Reshaping a nanobody against UPF0122 protein PBV87_13690

A phenylalanine on a helix, with an arginine and a lysine nearby, marks the site on this target, the UPF0122 protein PBV87_13690 from Eubacteriales. All structures and binding outcomes below were computed, and none has experimental support.

Target sequence, possibly a single domain: MEKFVEVSYLYDFYESLLTDKQRDLLMRYYFDDLSLGELATTYNISRQSVFDTIKKAEQKMLDLESKLELWTKYVKQEKILTEVKDKLKQCSPLGETEKEKQLQEAIALLEQLSSEM

Starting nanobody sequence: QVQLQESGGGLVQAGGSLRLSCAASGTIDDIVRSGWYRQAPGKQREWVAGIFDDGATEYADFVKGRFTISRDNAKNTVFLQMNSLKPEDTAVYYCNRNIFLLSGREDPWGKGTQVTVSS

Modelled complex:
């Protein structure tokens, strides 16, 4: 289950950098639930060739993430943005002094996010 | 962490037979393929045979009909029966047992077992 989540994120960020064959076989295996045997039959190639192609695609995406960290950075940015939203939502029922505190904390989080981009 | 151990290699005369074993320590779930590879001195490692999650087997052309891959899932072991051995089959034989999605994990390789076929 979690392996499909990892592949989905890596694919969203890096699929355009895969070859057409790598992208197609990876997509059909993970997103269309086709087996190595079904793919081998569909593409008239060996199971070993299907396995090798998908494995190379996975390794390429992992290598790209190790260098570019797009998924890692996305998760961090989403965490900060969520905290900013929460602080802003908390302002509505507060008095003026507490509203200012929440606003300054939200601003500080946004400045942190900008400096990490 | 999974460790692989190959065994069953040795010296054999041409035409002879050997049976290689690859035992895994630890639990290996979601294996999509297990395979045997070989490497002769000065050559690149080459694929020999594979057995897949659906039970299908595949072989390199150079072993045509002489080798048989099998597995015992209960013992977490993969075998390579090698018959009609030739001097050209002399190499270190490695097993590899693979899952996809190697986030932070290396593919497990065994340390290899030497097969020497005398003429």
């Amino acid at each position: 289950m979690e392996k499909f989540v990892e592949v989905s994120y890596l694919y969203d960020f890096y699929e355009s950098l895969l070859t057409d064959k790598q992208r197609d076989l990876l997509m059909r295996y993970y997103f269309d639930d086709l087996s190595l045997g079904e793919l081998a039959t569909t593409y008239n190639i060996s199971r070993q060739s299907v396995f090798d192609t998908i494995k190379k695609a996975e390794q390429k995406m992992l290598d790209l993430e190790s260098k570019l960290e797009l998924w890692t950075k996305y998760v961090k940015q989403e965490k900060i943005l969520t905290e900013v939203k929460d602080k802003l939502k908390q302002c509505s029922p507060l008095g003026e002094t507490e509203k200012e505190k929440q606003l300054q904390e939200a601003i500080a989080l946004l400045e942190q996010l900008s400096s990490e981009m | 962490q999974v460790q692989l151990q190959e065994s069953g290699g040795g010296l054999v005369q041409a035409g002879g037979s050997l049976r290689l074993s690859c035992a895994a320590s630890g639990t290996i779930d979601d294996i999509v393929r297990s395979g045997w590879y070989r490497q002769a001195p000065g050559k690149q490692r080459e694929w020999v045979a594979g057995i897949f999650d659906d039970g299908a087997t595949e072989y390199a052309d150079f072993v045509k009909g002489r080798f048989t891959i099998s597995r015992d899932n209960a013992k977490n072991t993969v075998f390579l029966q090698m018959n009609s051995l030739k001097p050209e089959d002399t190499a270190v034989y490695y097993c590899n047992r693979n899952i996809f999605l190697l986030s932070g994990r290396e593919d497990p390789w065994g340390k290899g077992t030497q097969v020497t076929v005398s003429s």

Numbering runs sequentially along each chain and follows no antibody scheme. Every substitution was made in the binder, on the running best, which was initially the starting design. CDR1, CDR2 and CDR3 are the nanobody's binding loops.

The first variant was p.Ala56Tyr + p.Phe100Tyr + p.Leu101Tyr + p.Asp107Lys. In CDR2, Ala56 touched target Arg47. In CDR3, Phe100 lay against target Tyr29, Leu36, Phe51, Ile54, Lys55 and Glu58, Leu101 met target Val7 and Glu58, and Asp107 formed a salt bridge with target Lys55. Owing to these substitutions, the modelled complex weakened greatly. No reliable pose emerged; added bulk and a positive charge facing target Lys55 were both possible causes.

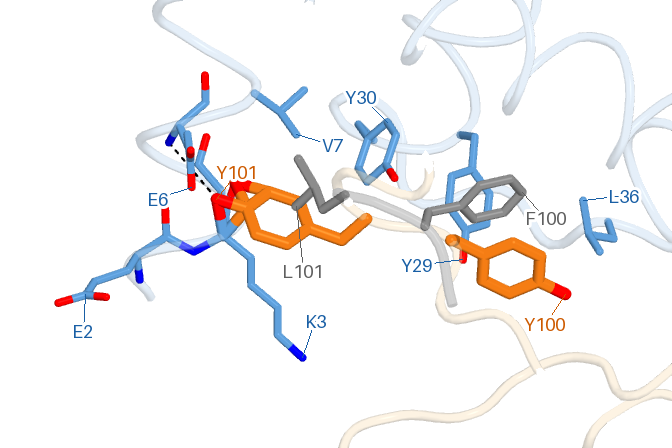
Substitutions p.Phe100Tyr + p.Leu101Tyr near target Val7, Tyr29 and Leu36, with old side chains gray, new ones orange and target residues blue. Dashes in these pictures mark polar contacts in a single prediction; the discussion ignores those that don't recur across predictions.

Next came p.Val32Ile + p.Arg33Tyr + p.Phe52Val + p.Asp107His. CDR1 residues Val32 and Arg33 touched target Phe51, CDR2's Phe52 rested on target Leu36, Arg47 and Gln48, and Asp107 paired with target Lys55. The set rendered the binder far less potent in prediction. Its placement was uncertain, perhaps because it had lost both a ring and a charge pair.

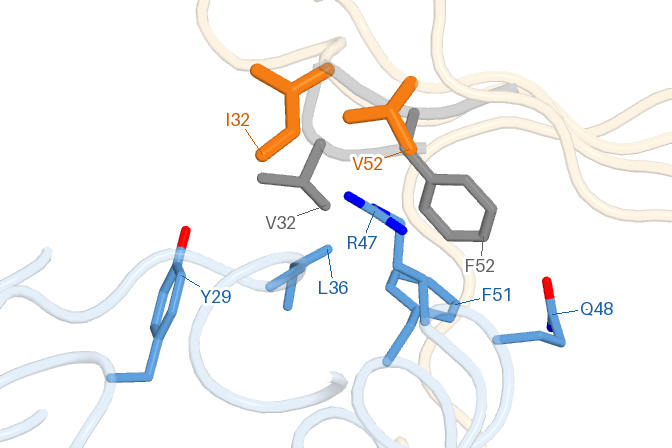
Substitutions p.Phe52Val + p.Val32Ile, overlaid on the earlier pose, with target Leu36, Arg47 and Phe51.

In p.Arg33Val + p.Ile99Thr, Arg33 had leaned on target Phe51, while the backbone of CDR3's Ile99 hydrogen-bonded to target Lys55. The modelled interface afterwards was plausibly more stable, and this variant became the running best. Both contacts persisted, so they did not explain the gain. Shedding a positive charge near a basic site may have helped, but neither substitution was tested alone.

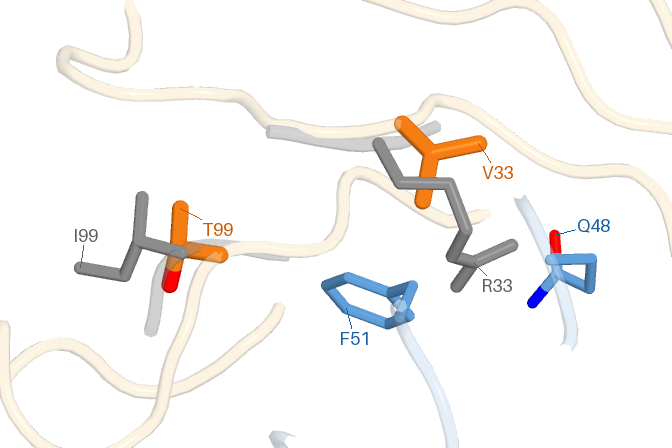
Substitutions p.Arg33Val + p.Ile99Thr with target Gln48 and Phe51.

The variant p.Phe52Gln + p.Ala56Trp + p.Glu58Met + p.Phe100Arg replaced both interface phenylalanines, the alanine beside target Arg47, and the binder's CDR2 Glu58, which hydrogen-bonded to the backbone of target Arg47 and Gln48. Following these changes, predicted binding was sharply reduced. No dependable pose was found, possibly because polar side chains made poor replacements for rings against hydrophobic surface.

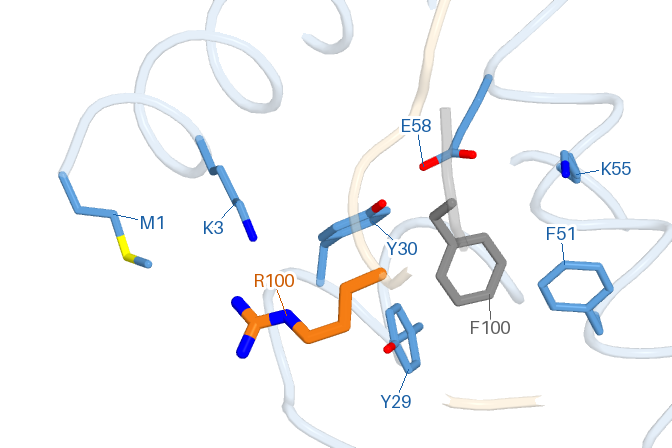
Substitution p.Phe100Arg, overlaid on the earlier pose, with target Tyr29, Phe51 and Lys55.

In p.Val33Arg + p.Asn98Asp + p.Thr99Ile + p.Glu106Tyr, positions 33 and 99 reverted. CDR3's Asn98 had touched target Phe51 and hydrogen-bonded to target Lys55, while Glu106 had no lasting contact. Introduced into the running best, the set produced a predicted loss in binding. Asp98 gained a salt bridge to target Lys55, but Ile99 lost its backbone bond and Tyr106 made no steady contact. The reversions may have outweighed the new charge pair.

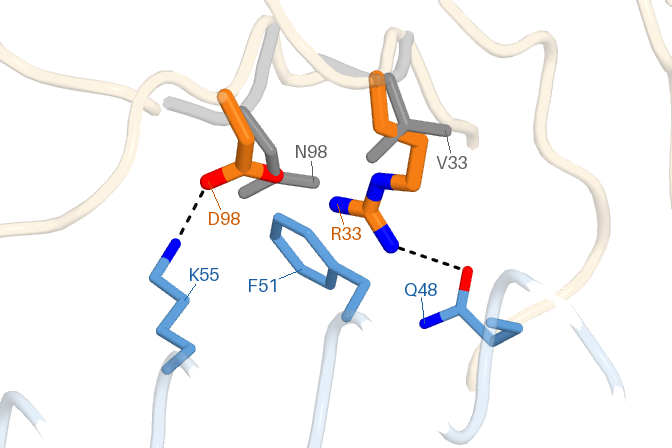
Substitutions p.Asn98Asp + p.Val33Arg with target Gln48, Phe51 and Lys55.

The combination p.Asp54Tyr + p.Asn98Gly + p.Leu101Arg + p.Asp107Tyr changed CDR2's Asp54, salt-bridged to target Arg47, and three residues contacting target Lys55. Among them, Leu101 by now also lay along target Glu58, Gln59 and Leu62. The computed complex weakened greatly as a result. It had no trustworthy pose; removing two acids while adding an arginine probably suited this basic patch poorly.

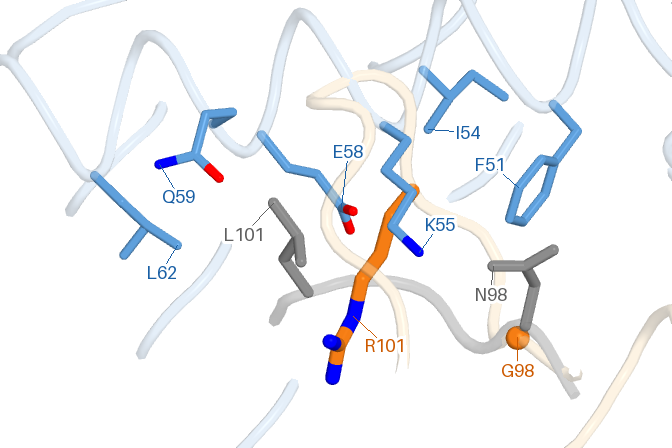
Substitutions p.Leu101Arg + p.Asn98Gly, overlaid on the earlier pose, with target Phe51, Lys55 and Leu62.

With p.Asp30Thr + p.Asp54His, two salt-bridging residues were exchanged: CDR1's Asp30, paired with target Lys3, and Asp54, paired with target Arg47. The pair rendered the binder far less potent in the model. It could not be placed reliably. Histidine cannot supply the negative charge that complements arginine, which may have contributed.

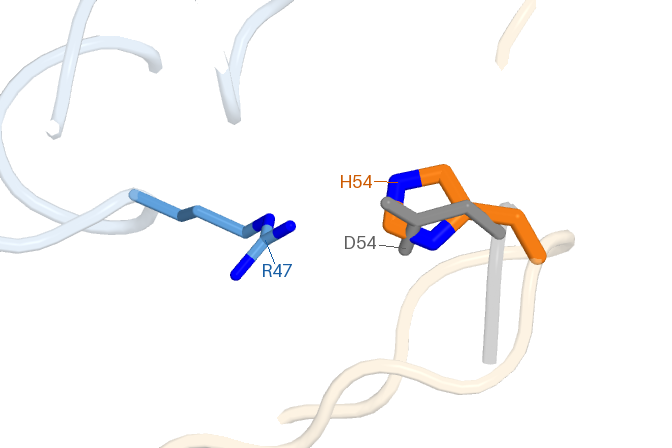
Substitution p.Asp54His, overlaid on the earlier pose, with target Arg47.

The variant p.Phe52Trp + p.Phe100Gly enlarged the ring on target Leu36, Arg47 and Gln48 and removed the one between target Tyr29, Phe51 and Ile54. The predicted interface was plausibly far less stable. Trp52 kept its contacts and added target Phe51, but Gly100 made only a backbone bond to target Lys55. Binder Leu101 picked up target Tyr29 and Phe51, apparently an inadequate replacement for the missing ring.

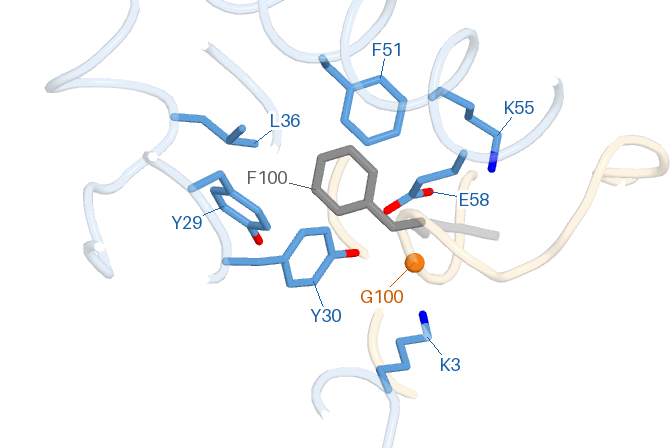
Substitution p.Phe100Gly with target Tyr29, Leu36, Phe51 and Lys55.

In p.Asp54Glu + p.Phe100Arg, the acid facing target Arg47 was lengthened and the same broadly packed CDR3 ring was exchanged. Following this, predicted binding was reduced. Glu54 kept the salt bridge, whereas Arg100 touched only target Tyr29 and Tyr30, and binder Thr99 lost its bond to target Lys55. Poorer hydrophobic packing seemed the likelier cause.

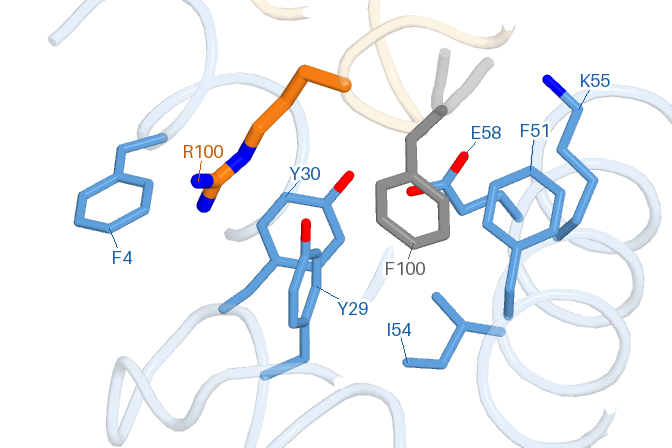
Substitution p.Phe100Arg with target Tyr29, Tyr30, Phe51 and Ile54.

The set p.Glu58Asn + p.Leu101Ile + p.Leu102Gln + p.Asp107Gln altered the acids bonded to the target's Arg47–Gln48 backbone and Lys55, and two CDR3 leucines touching target Leu62. Leu102 also reached target Val7 and Glu58. Introduced into the running best, it produced a large predicted loss. The pose was unresolved, and both the lost charges and the polar glutamine at 102 were possible culprits.

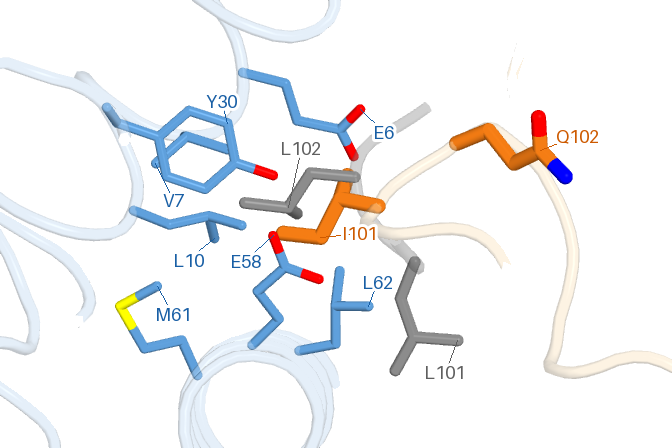
Substitutions p.Leu101Ile + p.Leu102Gln with target Val7, Leu10, Glu58 and Leu62.

In p.Asp30Tyr + p.Glu58Ile + p.Leu101Phe + p.Ser103Gly, Asp30 had paired with target Lys3, which CDR3's Ser103 only grazed. Binder Glu58 had bonded to the target backbone, and Leu101 had lain along the helix bearing target Lys55. Owing to these substitutions, the modelled complex weakened markedly. No convincing pose resulted; isoleucine's inability to make side-chain hydrogen bonds was one possible reason.

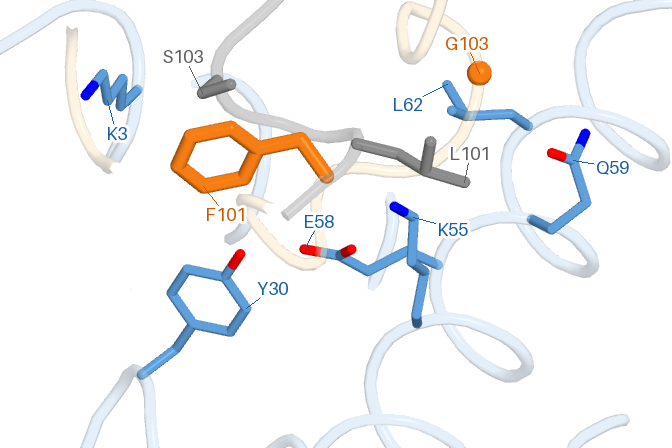
Substitutions p.Leu101Phe + p.Ser103Gly, overlaid on the earlier pose, with target Lys3, Lys55 and Leu62.

Then came p.Asp30Asn + p.Ile31Val + p.Val32Met + p.Asn98Asp. Asp30 paired with target Lys3, Ile31 had no steady partner, Val32 touched target Leu36 and Phe51, and Asn98 bonded to target Lys55. The set rendered the binder more potent in prediction and became the running best. Neither Asn30 nor Val31 held a contact, but Met32 additionally reached target Tyr29 and Asp98 salt-bridged to target Lys55. Either gain could have helped, although Asp98 had earlier appeared in a losing combination. The bridge to target Lys3 seemed dispensable.

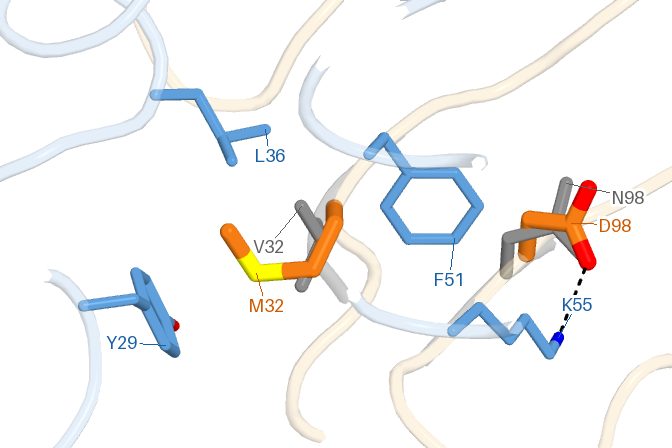
Substitutions p.Val32Met + p.Asn98Asp with target Tyr29, Leu36, Phe51 and Lys55.

The variant p.Met32Arg + p.Leu102Phe changed that methionine, on target Tyr29, Leu36 and Phe51, and the leucine now touching target Glu6, Val7, Leu10, Glu58 and Leu62. The modelled interface afterwards was plausibly less stable. Arg32 only hydrogen-bonded to target Tyr29, while Phe102 reached target Met61 but gave up a backbone bond to target Glu58. Losing the methionine's packing may have been costly.

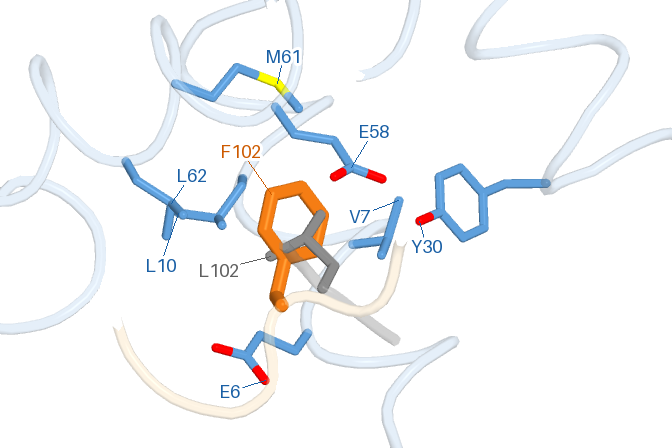
Substitution p.Leu102Phe with target Val7, Leu10, Met61 and Leu62.

In p.Glu58Leu + p.Ser103Asp, binder Glu58 had gripped the backbone of target Arg47 and Gln48, and Ser103 had brushed target Lys3 and Tyr30. Following the change, predicted binding fell steeply. The pose shifted: Leu58 lay on target Gln48, Phe51 and Asp52, Asp103 had no steady partner, and framework Trp47 of the binder lost its bond to target Gln48. The glutamate's hydrogen bonds had probably helped hold the binder in register.

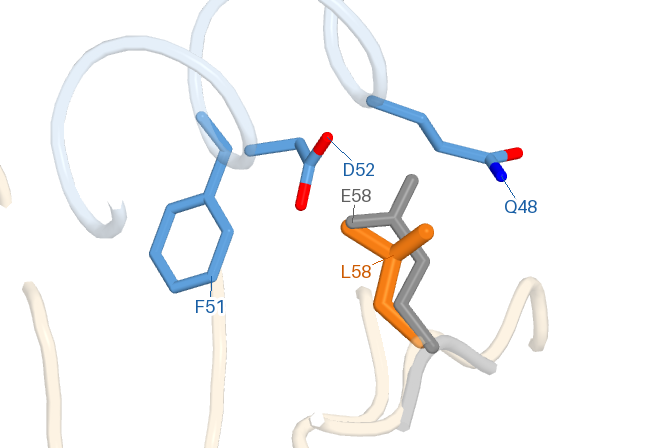
Substitution p.Glu58Leu, with the old binder overlaid on the new pose, beside target Gln48, Phe51 and Asp52.

The combination p.Phe52Ile + p.Asp54Gly + p.Phe100Leu + p.Leu102Glu replaced both rings touching target Leu36, the acid paired with target Arg47 and the leucine beside target Val7 and Leu10. Introduced into the running best, it produced a large computed loss. With no credible pose, the cause remained open, although a glutamate would seem ill suited to hydrophobic surface flanked by acids.

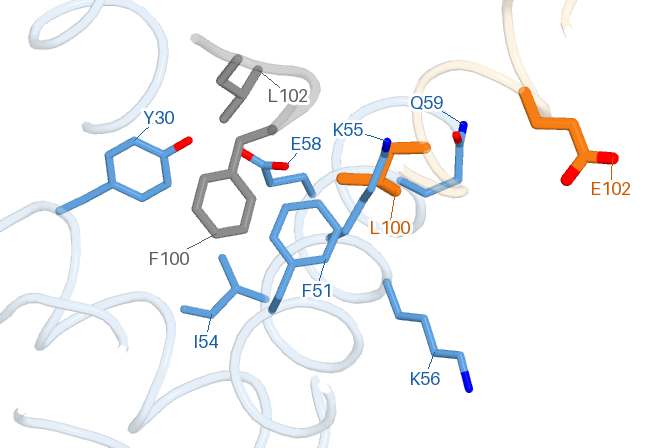
Substitutions p.Phe100Leu + p.Leu102Glu, overlaid on the earlier pose, with target Phe51, Ile54 and Glu58.

With p.Asp54Trp + p.Leu102Val, the partner of target Arg47 became aromatic and the leucine on target Val7, Leu10 and Leu62 was shortened. Owing to this pair, the predicted complex weakened greatly. The binder docked differently, with Trp54 on target Leu62, Glu65 and Ser66 and Val102 in the patch previously filled by binder Phe100. Losing the salt bridge may have freed it to reorient.

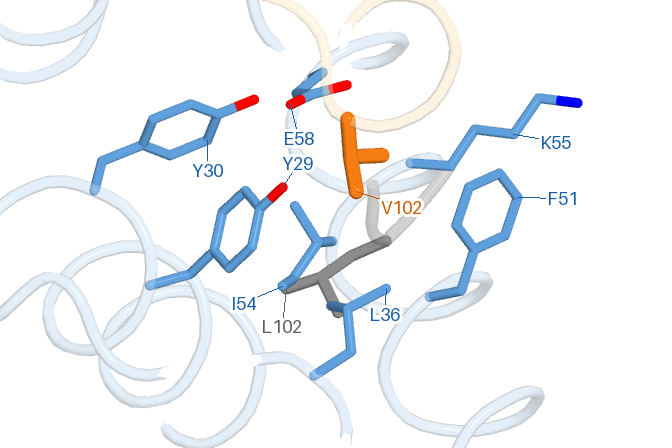
Substitution p.Leu102Val, with the old binder overlaid on the new pose, beside target Tyr29, Phe51 and Ile54.

In p.Met32Tyr + p.Asp54Trp + p.Ala56Glu + p.Phe100Glu, Met32 and Phe100 had shared target Tyr29, Leu36 and Phe51, while Asp54 and Ala56 had contacted target Arg47. The set rendered the binder far less potent in prediction. No pose was well supported, perhaps because a charge had replaced the CDR3 ring and the aspartate was again missing.

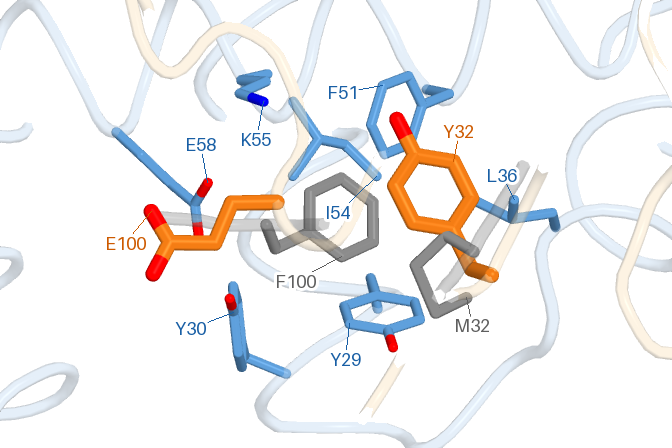
Substitutions p.Phe100Glu + p.Met32Tyr, overlaid on the earlier pose, with target Tyr29, Leu36 and Phe51.

The overall best design carried p.Asp30Asn + p.Ile31Val + p.Val32Met + p.Arg33Val + p.Asn98Asp + p.Ile99Thr. It was predicted to bind far better than the start, with moderate confidence in its interface.

Final nanobody sequence: QVQLQESGGGLVQAGGSLRLSCAASGTIDNVMVSGWYRQAPGKQREWVAGIFDDGATEYADFVKGRFTISRDNAKNTVFLQMNSLKPEDTAVYYCNRDTFLLSGREDPWGKGTQVTVSS

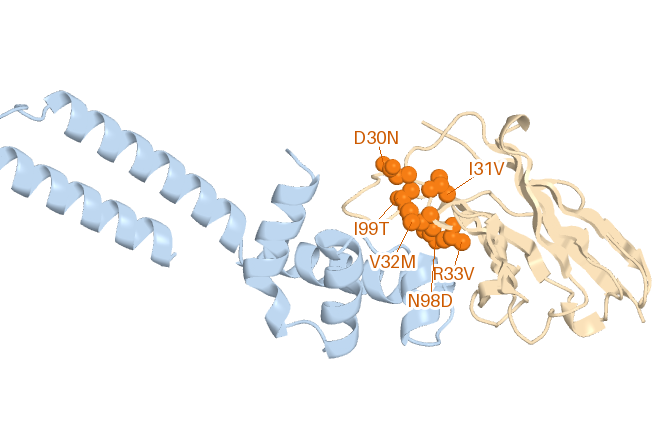
The whole final complex, with the target pale blue, the binder pale orange and side chains differing from the start as orange spheres.

Although substitutions were always tested in groups, the predictions favored hydrophobic packing bordered by acids. Around target Tyr29, Leu36 and Phe51, they favored the binder's Phe100 with nonpolar Met32 and Val33, and Phe52 alongside. Binder leucines at 101 and 102 covered target Leu62, with Leu102 extending to target Val7 and Leu10. Target Arg47 was best served by binder Asp54, the adjoining target backbone by binder Glu58, and target Lys55 by binder Asp98, Asp107 and the backbone of Thr99. The predictions argued against variants that removed the acids at binder positions 54, 58 or 107, replaced either phenylalanine, or put charges into the hydrophobic contacts at 32 and 100–102.